Designing a minibinder against the thioesterase YigI

A leucine on a loop is the landmark of this site on the target, the medium/long-chain acyl-CoA thioesterase YigI. The rest of the site is largely a nonpolar, helical surface.

Target sequence: MLENNTELIKMAFEESIPMHKFLGLKIEILEKNFVRVSVPFRNELVGDFRNNIWHGGVIATVMDSVGGVIGALHFTSLEDKISTIDLRVDYLRGAEPQAIMVEGKIIRFGNRILVARMKAFQNDQLIAEGKGVYNFVRKNAIGEEADDDISEV

Starting binder, 66 residues: SESEELENLAIIIVAMYAGAGFSNLEEPVKVSSSPNTFTYRNDRLEIEITVKDGKLFVEVRRFEQQ

Predicted structure:
Amino acid sequence: MLENNTELIKMAFEESIPMHKFLGLKIEILEKNFVRVSVPFRNELVGDFRNNIWHGGVIATVMDSVGGVIGALHFTSLEDKISTIDLRVDYLRGAEPQAIMVEGKIIRFGNRILVARMKAFQNDQLIAEGKGVYNFVRKNAIGEEADDDISEV
Amino acid sequence: SESEELENLAIIIVAMYAGAGFSNLEEPVKVSSSPNTFTYRNDRLEIEITVKDGKLFVEVRRFEQQ
């Protein structure tokens, strides 16, 4: 994988999707089956203003995006599609007014279903866990039957 | 292969600019390609990806809607 190609994917993720740009998401690690994203703190993201704790919905939004991008890294056709079926988030402790790291990993990749596990951290402490179930439609799944791989080996 | 990887990367980039993760928008259709250039377009944007000296160059043009 070329390094400049990784940077182009990071830039598209960070700048092209309005919610990602709004949140200031930055990809820290980008691998085929694993993505880690940082989320900067801003006062607008507080949900419990008494204790200055992140809104849980922001954490869930980022977890969902992490699962989506891991799935999108497997697209081989513009007709491939991914959409969220279920997202479960277990909030283990309140997130302090500091940046959050969110990572995701594929744990199952079937014909129509992708399952990803997400974890959110602050200062190496686990603050939330997530599990995303995604509908993944491959228009080219049958294209593997044309495995006269032409060429560019 | 490198060529297949580059086209797959172009597809990923285009999908992100089109918002494919949550998108109900029309997806871009490939409108041209050559050994060094891939172009994708719908009614909202055009994306041109050029390969030069082993690097990808991405240009995005957004069309305003009334």

That leucine is target L78, and at the start it lies against binder I11, V14 and Y40. The binder's first helix also meets target L8, I9, A12 and F13, while its fourth strand covers target N4 and L8. All structures and outcomes here come from computational prediction and assessment of the interface, not from measurement. Each candidate is made from, and compared with, the best design so far, called the reference.

1. With M16F+Y17M+F22N, the modelled interface deteriorates. In the reference, binder M16 rests on target I9, A12 and F13, and its helix neighbour Y17 meets target A12 and S16. Binder F22, in a loop, has no stable partner. The candidate cannot be placed reliably, so the loss cannot be traced to any one change.

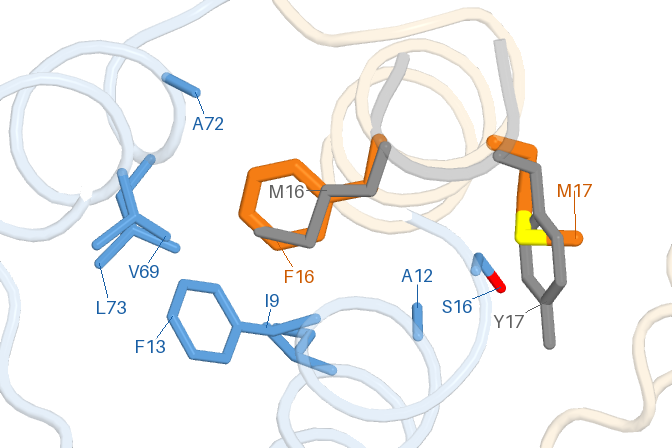
M16F and Y17M, with old side chains in gray, new ones in orange, and target I9, A12, F13, S16, V69, A72 and L73 in blue. These views use one predicted model apiece and draw its polar contacts as dashes; only those that persist from model to model count as bonds in the text.

2. A18R makes the modelled interface deteriorate. Binder A18 sits in the loop after the first helix, without a lasting target contact. A long, charged side chain may be hard to accommodate there, but the candidate's position is too uncertain to show why.

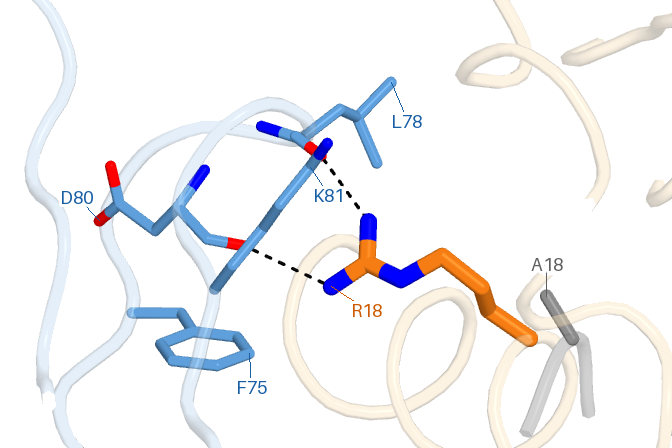
A18R, shown with target F75, L78, D80 and K81.

3. The candidate carries I11M+G21R+L56F, and the modelled interface deteriorates. Binder I11 originally lines the target loop from F75 to L78, G21 grazes target I82, and L56 leans on target L8. The replacements add length, charge or bulk and could crowd these spots, though no dependable arrangement emerges to confirm it.

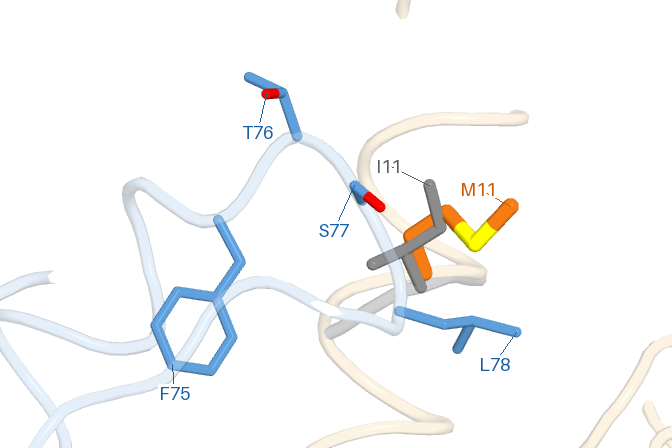
I11M beside target F75, T76, S77 and L78.

4. Under L56Q, the modelled interface deteriorates. This leucine on the binder's fourth strand makes a nonpolar contact with target L8. Glutamine's polar amide is probably a poorer partner for that hydrocarbon surface, although where it would sit is unresolved.

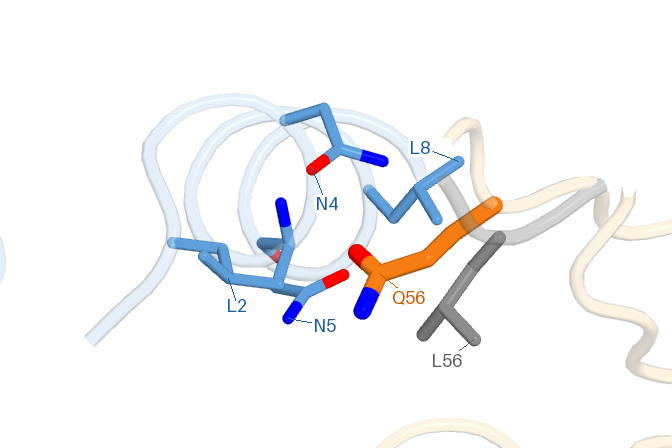
L56Q, with the candidate laid onto the earlier design's pose, near target L2, N4, N5 and L8.

5. The modelled interface deteriorates with V14L. In the reference, binder V14 touches target L78 from the first helix. Leucine is also nonpolar, so its longer reach or different branching is the likely problem, but the prediction does not settle on a binding mode.

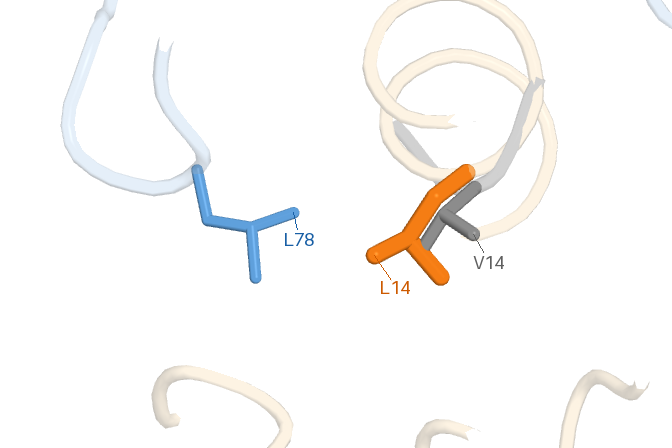
V14L next to target L78.

6. L9V+I13F+Y17M causes the modelled interface to deteriorate. Along the binder helix, L9 meets target N5 and I9, I13 meets target L8, and Y17 meets target A12 and S16. Reshaping this whole face may spoil the fit between the helices. The new contacts cannot be read with confidence.

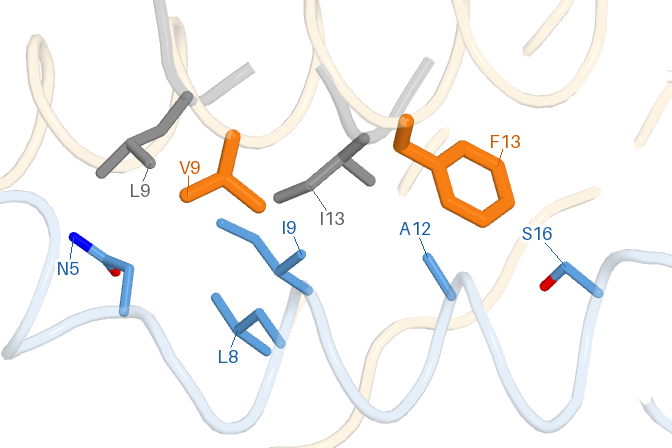
L9V and I13F, with target N5, L8, I9, A12 and S16.

7. M16L+A20T+E27S leaves the modelled interface about as good as before. The binder shifts: residue 16 keeps target A12 but trades I9 and F13 for I17, V69 and A72, and binder T20 reaches target I17. The salt bridge from binder E27 to target K81 gives way to a serine hydrogen bond with the backbone of target L78. Gains and losses seem to cancel, and the changes are not kept.

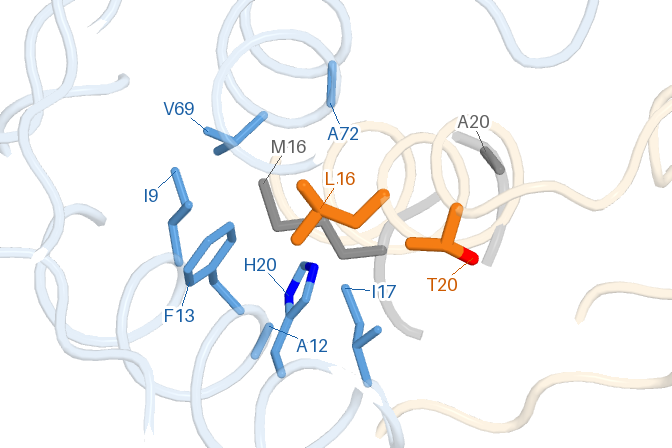
M16L and A20T among target I9, A12, F13, I17, H20, V69 and A72.

8. With Y40F+K55E, the modelled interface deteriorates. Both changes are on binder strands, where Y40 contacts target L78 and K55 contacts target N4. One removes a hydroxyl and the other reverses a charge. Without a trustworthy model of the complex, neither can be singled out.

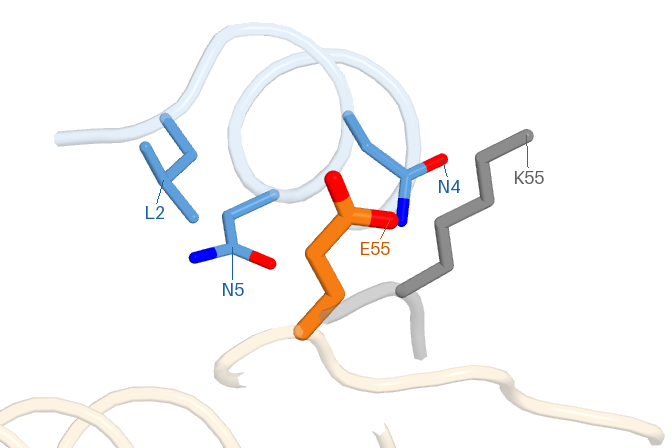
K55E, shown with target L2, N4 and N5.

9. With L9I+P28I+T37V, the modelled interface improves. Binder P28 only brushes target L78, whereas isoleucine in that loop position settles against it. Binder residue 9 keeps target N5, binder I13 picks up target I9, and residue 37 still has no steady contact. Better nonpolar cover for target L78 is a plausible cause, though the changes are not separated. All three are carried into the new reference.

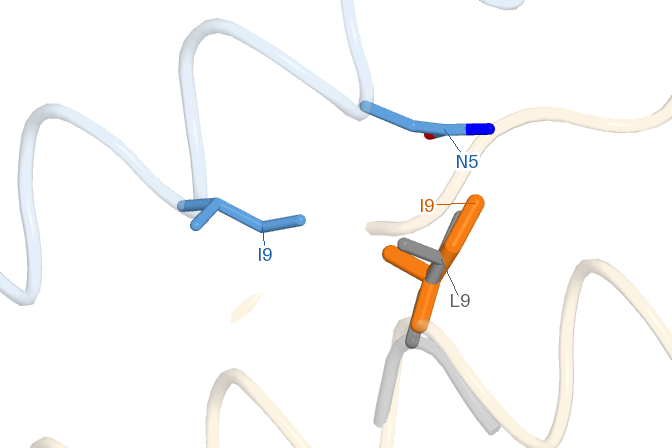
Binder change L9I beside target N5 and I9.

10. E2K+I13V+I28V makes the modelled interface deteriorate. Binder residue 2 holds no regular contact in either form, and V13 retains target L8 and I9. The visible difference is at binder residue 28, where the shorter valine hardly reaches target L78. This suggests that reach matters there, although the other changes may contribute.

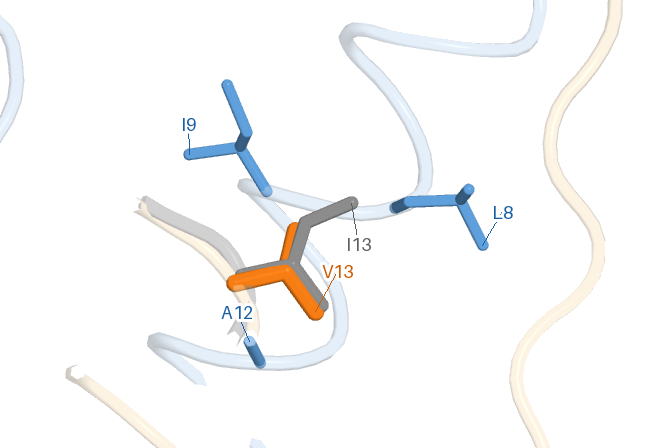
I13V, with target L8, I9 and A12.

11. The candidate carries M16Y+Y17V+Y40W, and the modelled interface deteriorates sharply. Binder M16 and Y17 normally lie around target A12, and Y40 against target L78. A rigid ring replaces the flexible methionine, valine is short and less suited to a helix, and tryptophan needs more room. Any of these could hurt, and no credible placement remains to distinguish them.

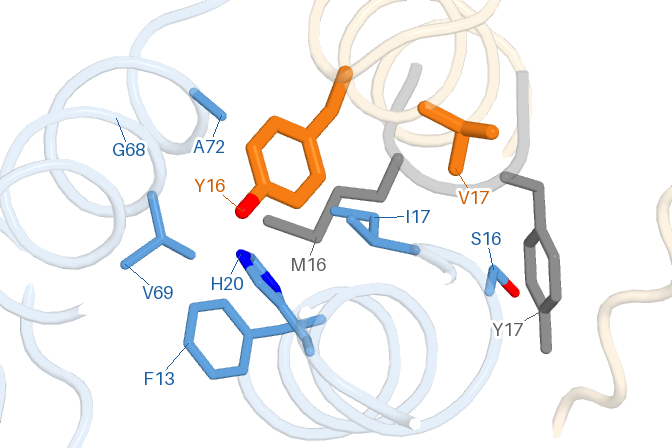
M16Y and Y17V, with target F13, S16, I17, H20, G68, V69 and A72.

12. Under V58F, the modelled interface deteriorates. Binder V58 contacts target L8 from the fourth strand. A broad, stiff ring may fit badly there, but this is an inference, since the candidate has no well-defined position on the target.

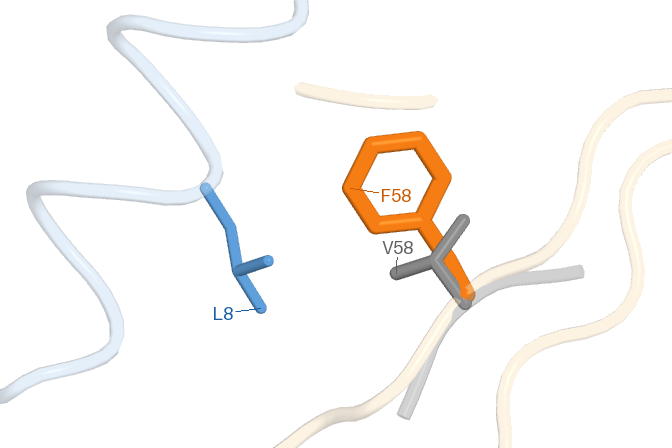
V58F near target L8.

13. Under V58M, the modelled interface improves. Methionine keeps the contact with target L8, while binder E5, L6 and I9 now gather against target M1. Since phenylalanine fares worse than valine here, the benefit probably lies in a flexible, unbranched chain more than in size alone. M58 becomes part of the reference.

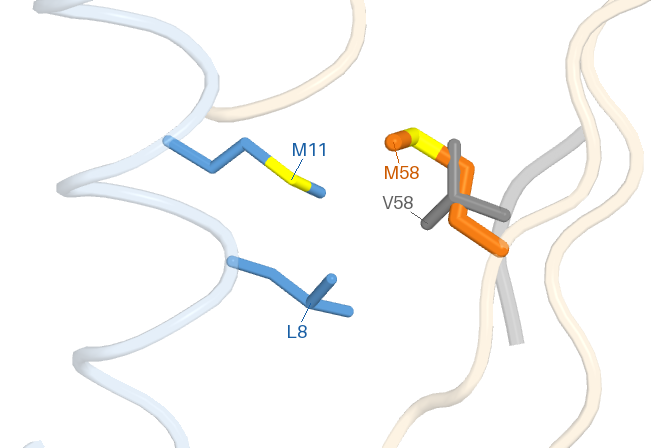
V58M near target L8 and M11.

14. A18R+A20G causes the modelled interface to deteriorate. Binder R18 lies against target L78 and hydrogen-bonds to its backbone, while residue 20 moves its faint contacts from target F75 and L78 to S16, I17 and P18. Elsewhere, binder I28 loses target L78, binder I9 loses target M1, and binder G54 loses its backbone hydrogen bond to target N5. The new contacts apparently do not repay those losses.

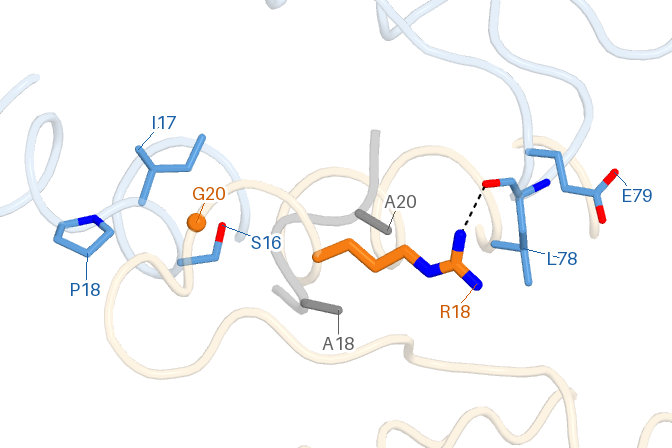
A20G and A18R, with the old binder laid onto the new pose, alongside target S16, I17, P18, L78 and E79.

15. With I13V alone, the modelled interface holds roughly level. Valine meets target L8 and I9 as isoleucine does, so the extra carbon appears dispensable. That points toward I28V or E2K as the cause of the loss in candidate 10. The reference keeps I13.

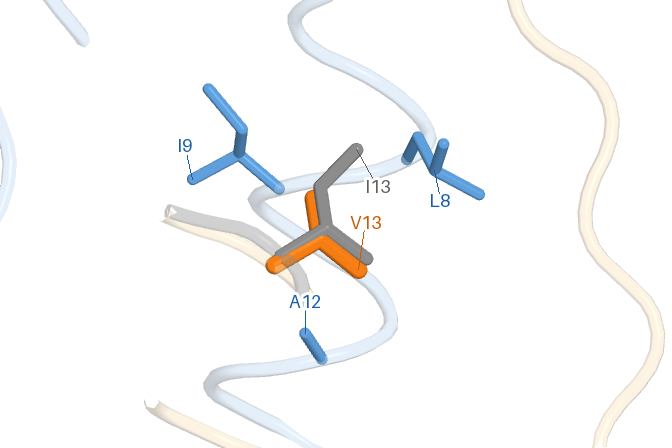
I13V against target L8, I9 and A12.

16. The candidate carries A15S+A20G, and the modelled interface improves greatly. Locally little happens: binder S15 stays on target F75, and G20 only skims target S16, I17 and P18. The gain appears at binder F22, whose ring now engages target F13, I17 and H20. Glycine's backbone freedom may let the loop seat that ring. However, A20G also features in the loss with A18R, so its effect may depend on its neighbours, and serine may share the credit. Both changes enter the reference.

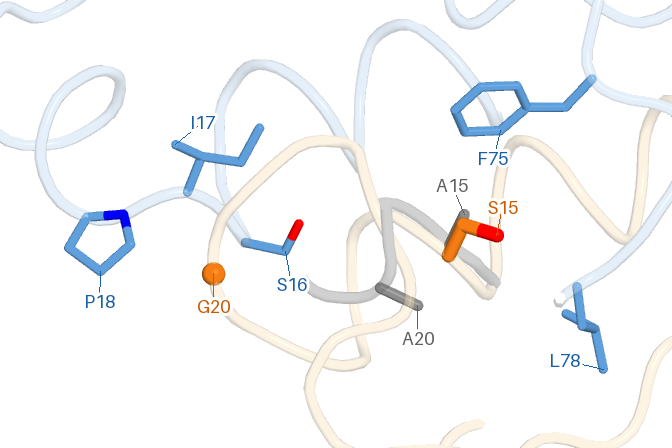
A15S and A20G, with target S16, I17, P18, F75 and L78.

17. With I13V+A18R+G19A, the modelled interface deteriorates. Binder V13 keeps its partners, A19 finds none, and R18 again hydrogen-bonds to the backbone of target L78. Binder M16 trades target I17 for I9 and V69, and binder F22 loses target F13 and I17. As I13V is about neutral alone, the loop changes are the likelier cause, perhaps by drawing the ring out of position.

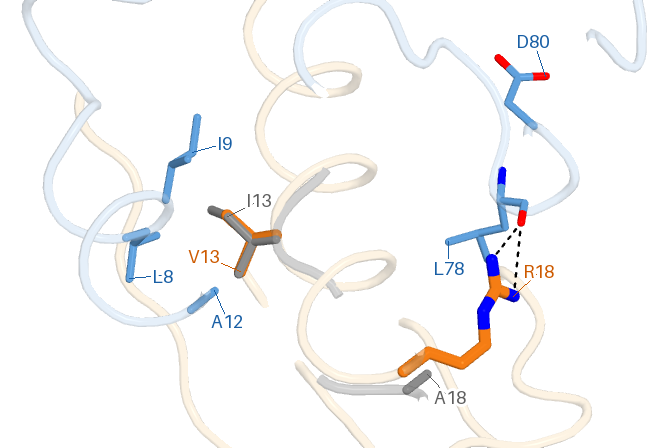
I13V and A18R, with target L8, I9, A12, L78 and D80.

18. F22D makes the modelled interface deteriorate severely. In the reference, binder F22 fills a pocket lined by target F13, I17, H20, S65, G68, V69 and A72. Aspartate, short and charged, makes no lasting contact with this mostly nonpolar lining. Binder M16 also loses target I17, and binder S23 loses both target K81 and its hydrogen bond to the backbone of target I82. The ring therefore seems to anchor its surroundings as well.

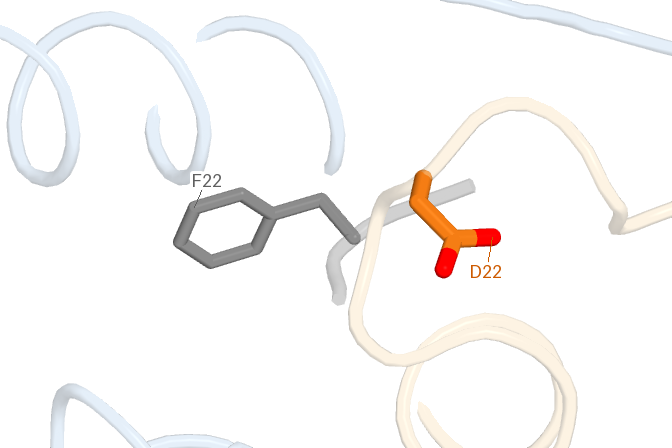
F22D, with the old binder laid onto the new pose and no target residue close enough to be drawn.

The best design is candidate 16, which carries L9I+A15S+A20G+P28I+T37V+V58M. Its modelled interface is greatly improved over the start and is predicted with confidence.

Final sequence: SESEELENIAIIIVSMYAGGGFSNLEEIVKVSSSPNVFTYRNDRLEIEITVKDGKLFMEVRRFEQQ

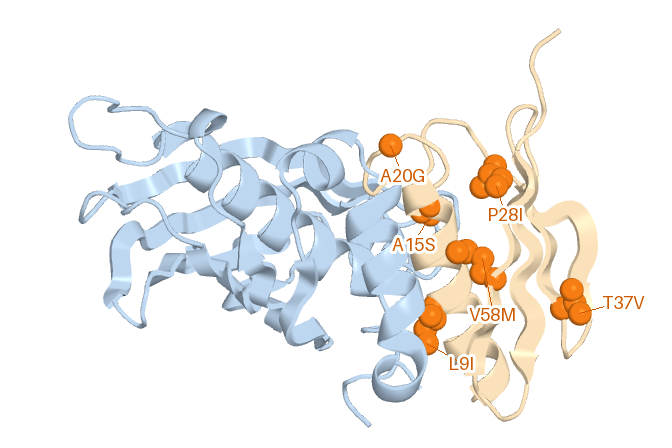
The whole final complex, with the target in pale blue, the binder in pale orange and side chains that differ from the start as orange spheres.

The predictions favor a largely nonpolar binder that engages three parts of this target. The pocket around target F13, I17 and V69 takes an aromatic ring at binder position 22, with flexible M16 and the Y17 ring on the adjoining surface. Serine at 15 and glycine at 20, introduced as a pair, accompany the best seating of F22.

Around target L78, the models favor hydrophobic cover from binder I11, I28 and Y40, while binder S23 and N24 hydrogen-bond to the backbone of target I82 and L78. Along the target's first helix, they favor aliphatic side chains: isoleucine at binder positions 9 and 12, isoleucine or valine at 13, leucine at 56 and methionine at 58. The backbone of binder G54 and L56 adds hydrogen bonds to target N5.

Among single changes, the predictions argue most strongly against aspartate at binder position 22. They also disfavor glutamine at 56, phenylalanine at 58 and leucine at 14. Every candidate with arginine at 18 fares worse, even when it gains a hydrogen bond, so a new polar contact here should be weighed against the nonpolar packing lost with it.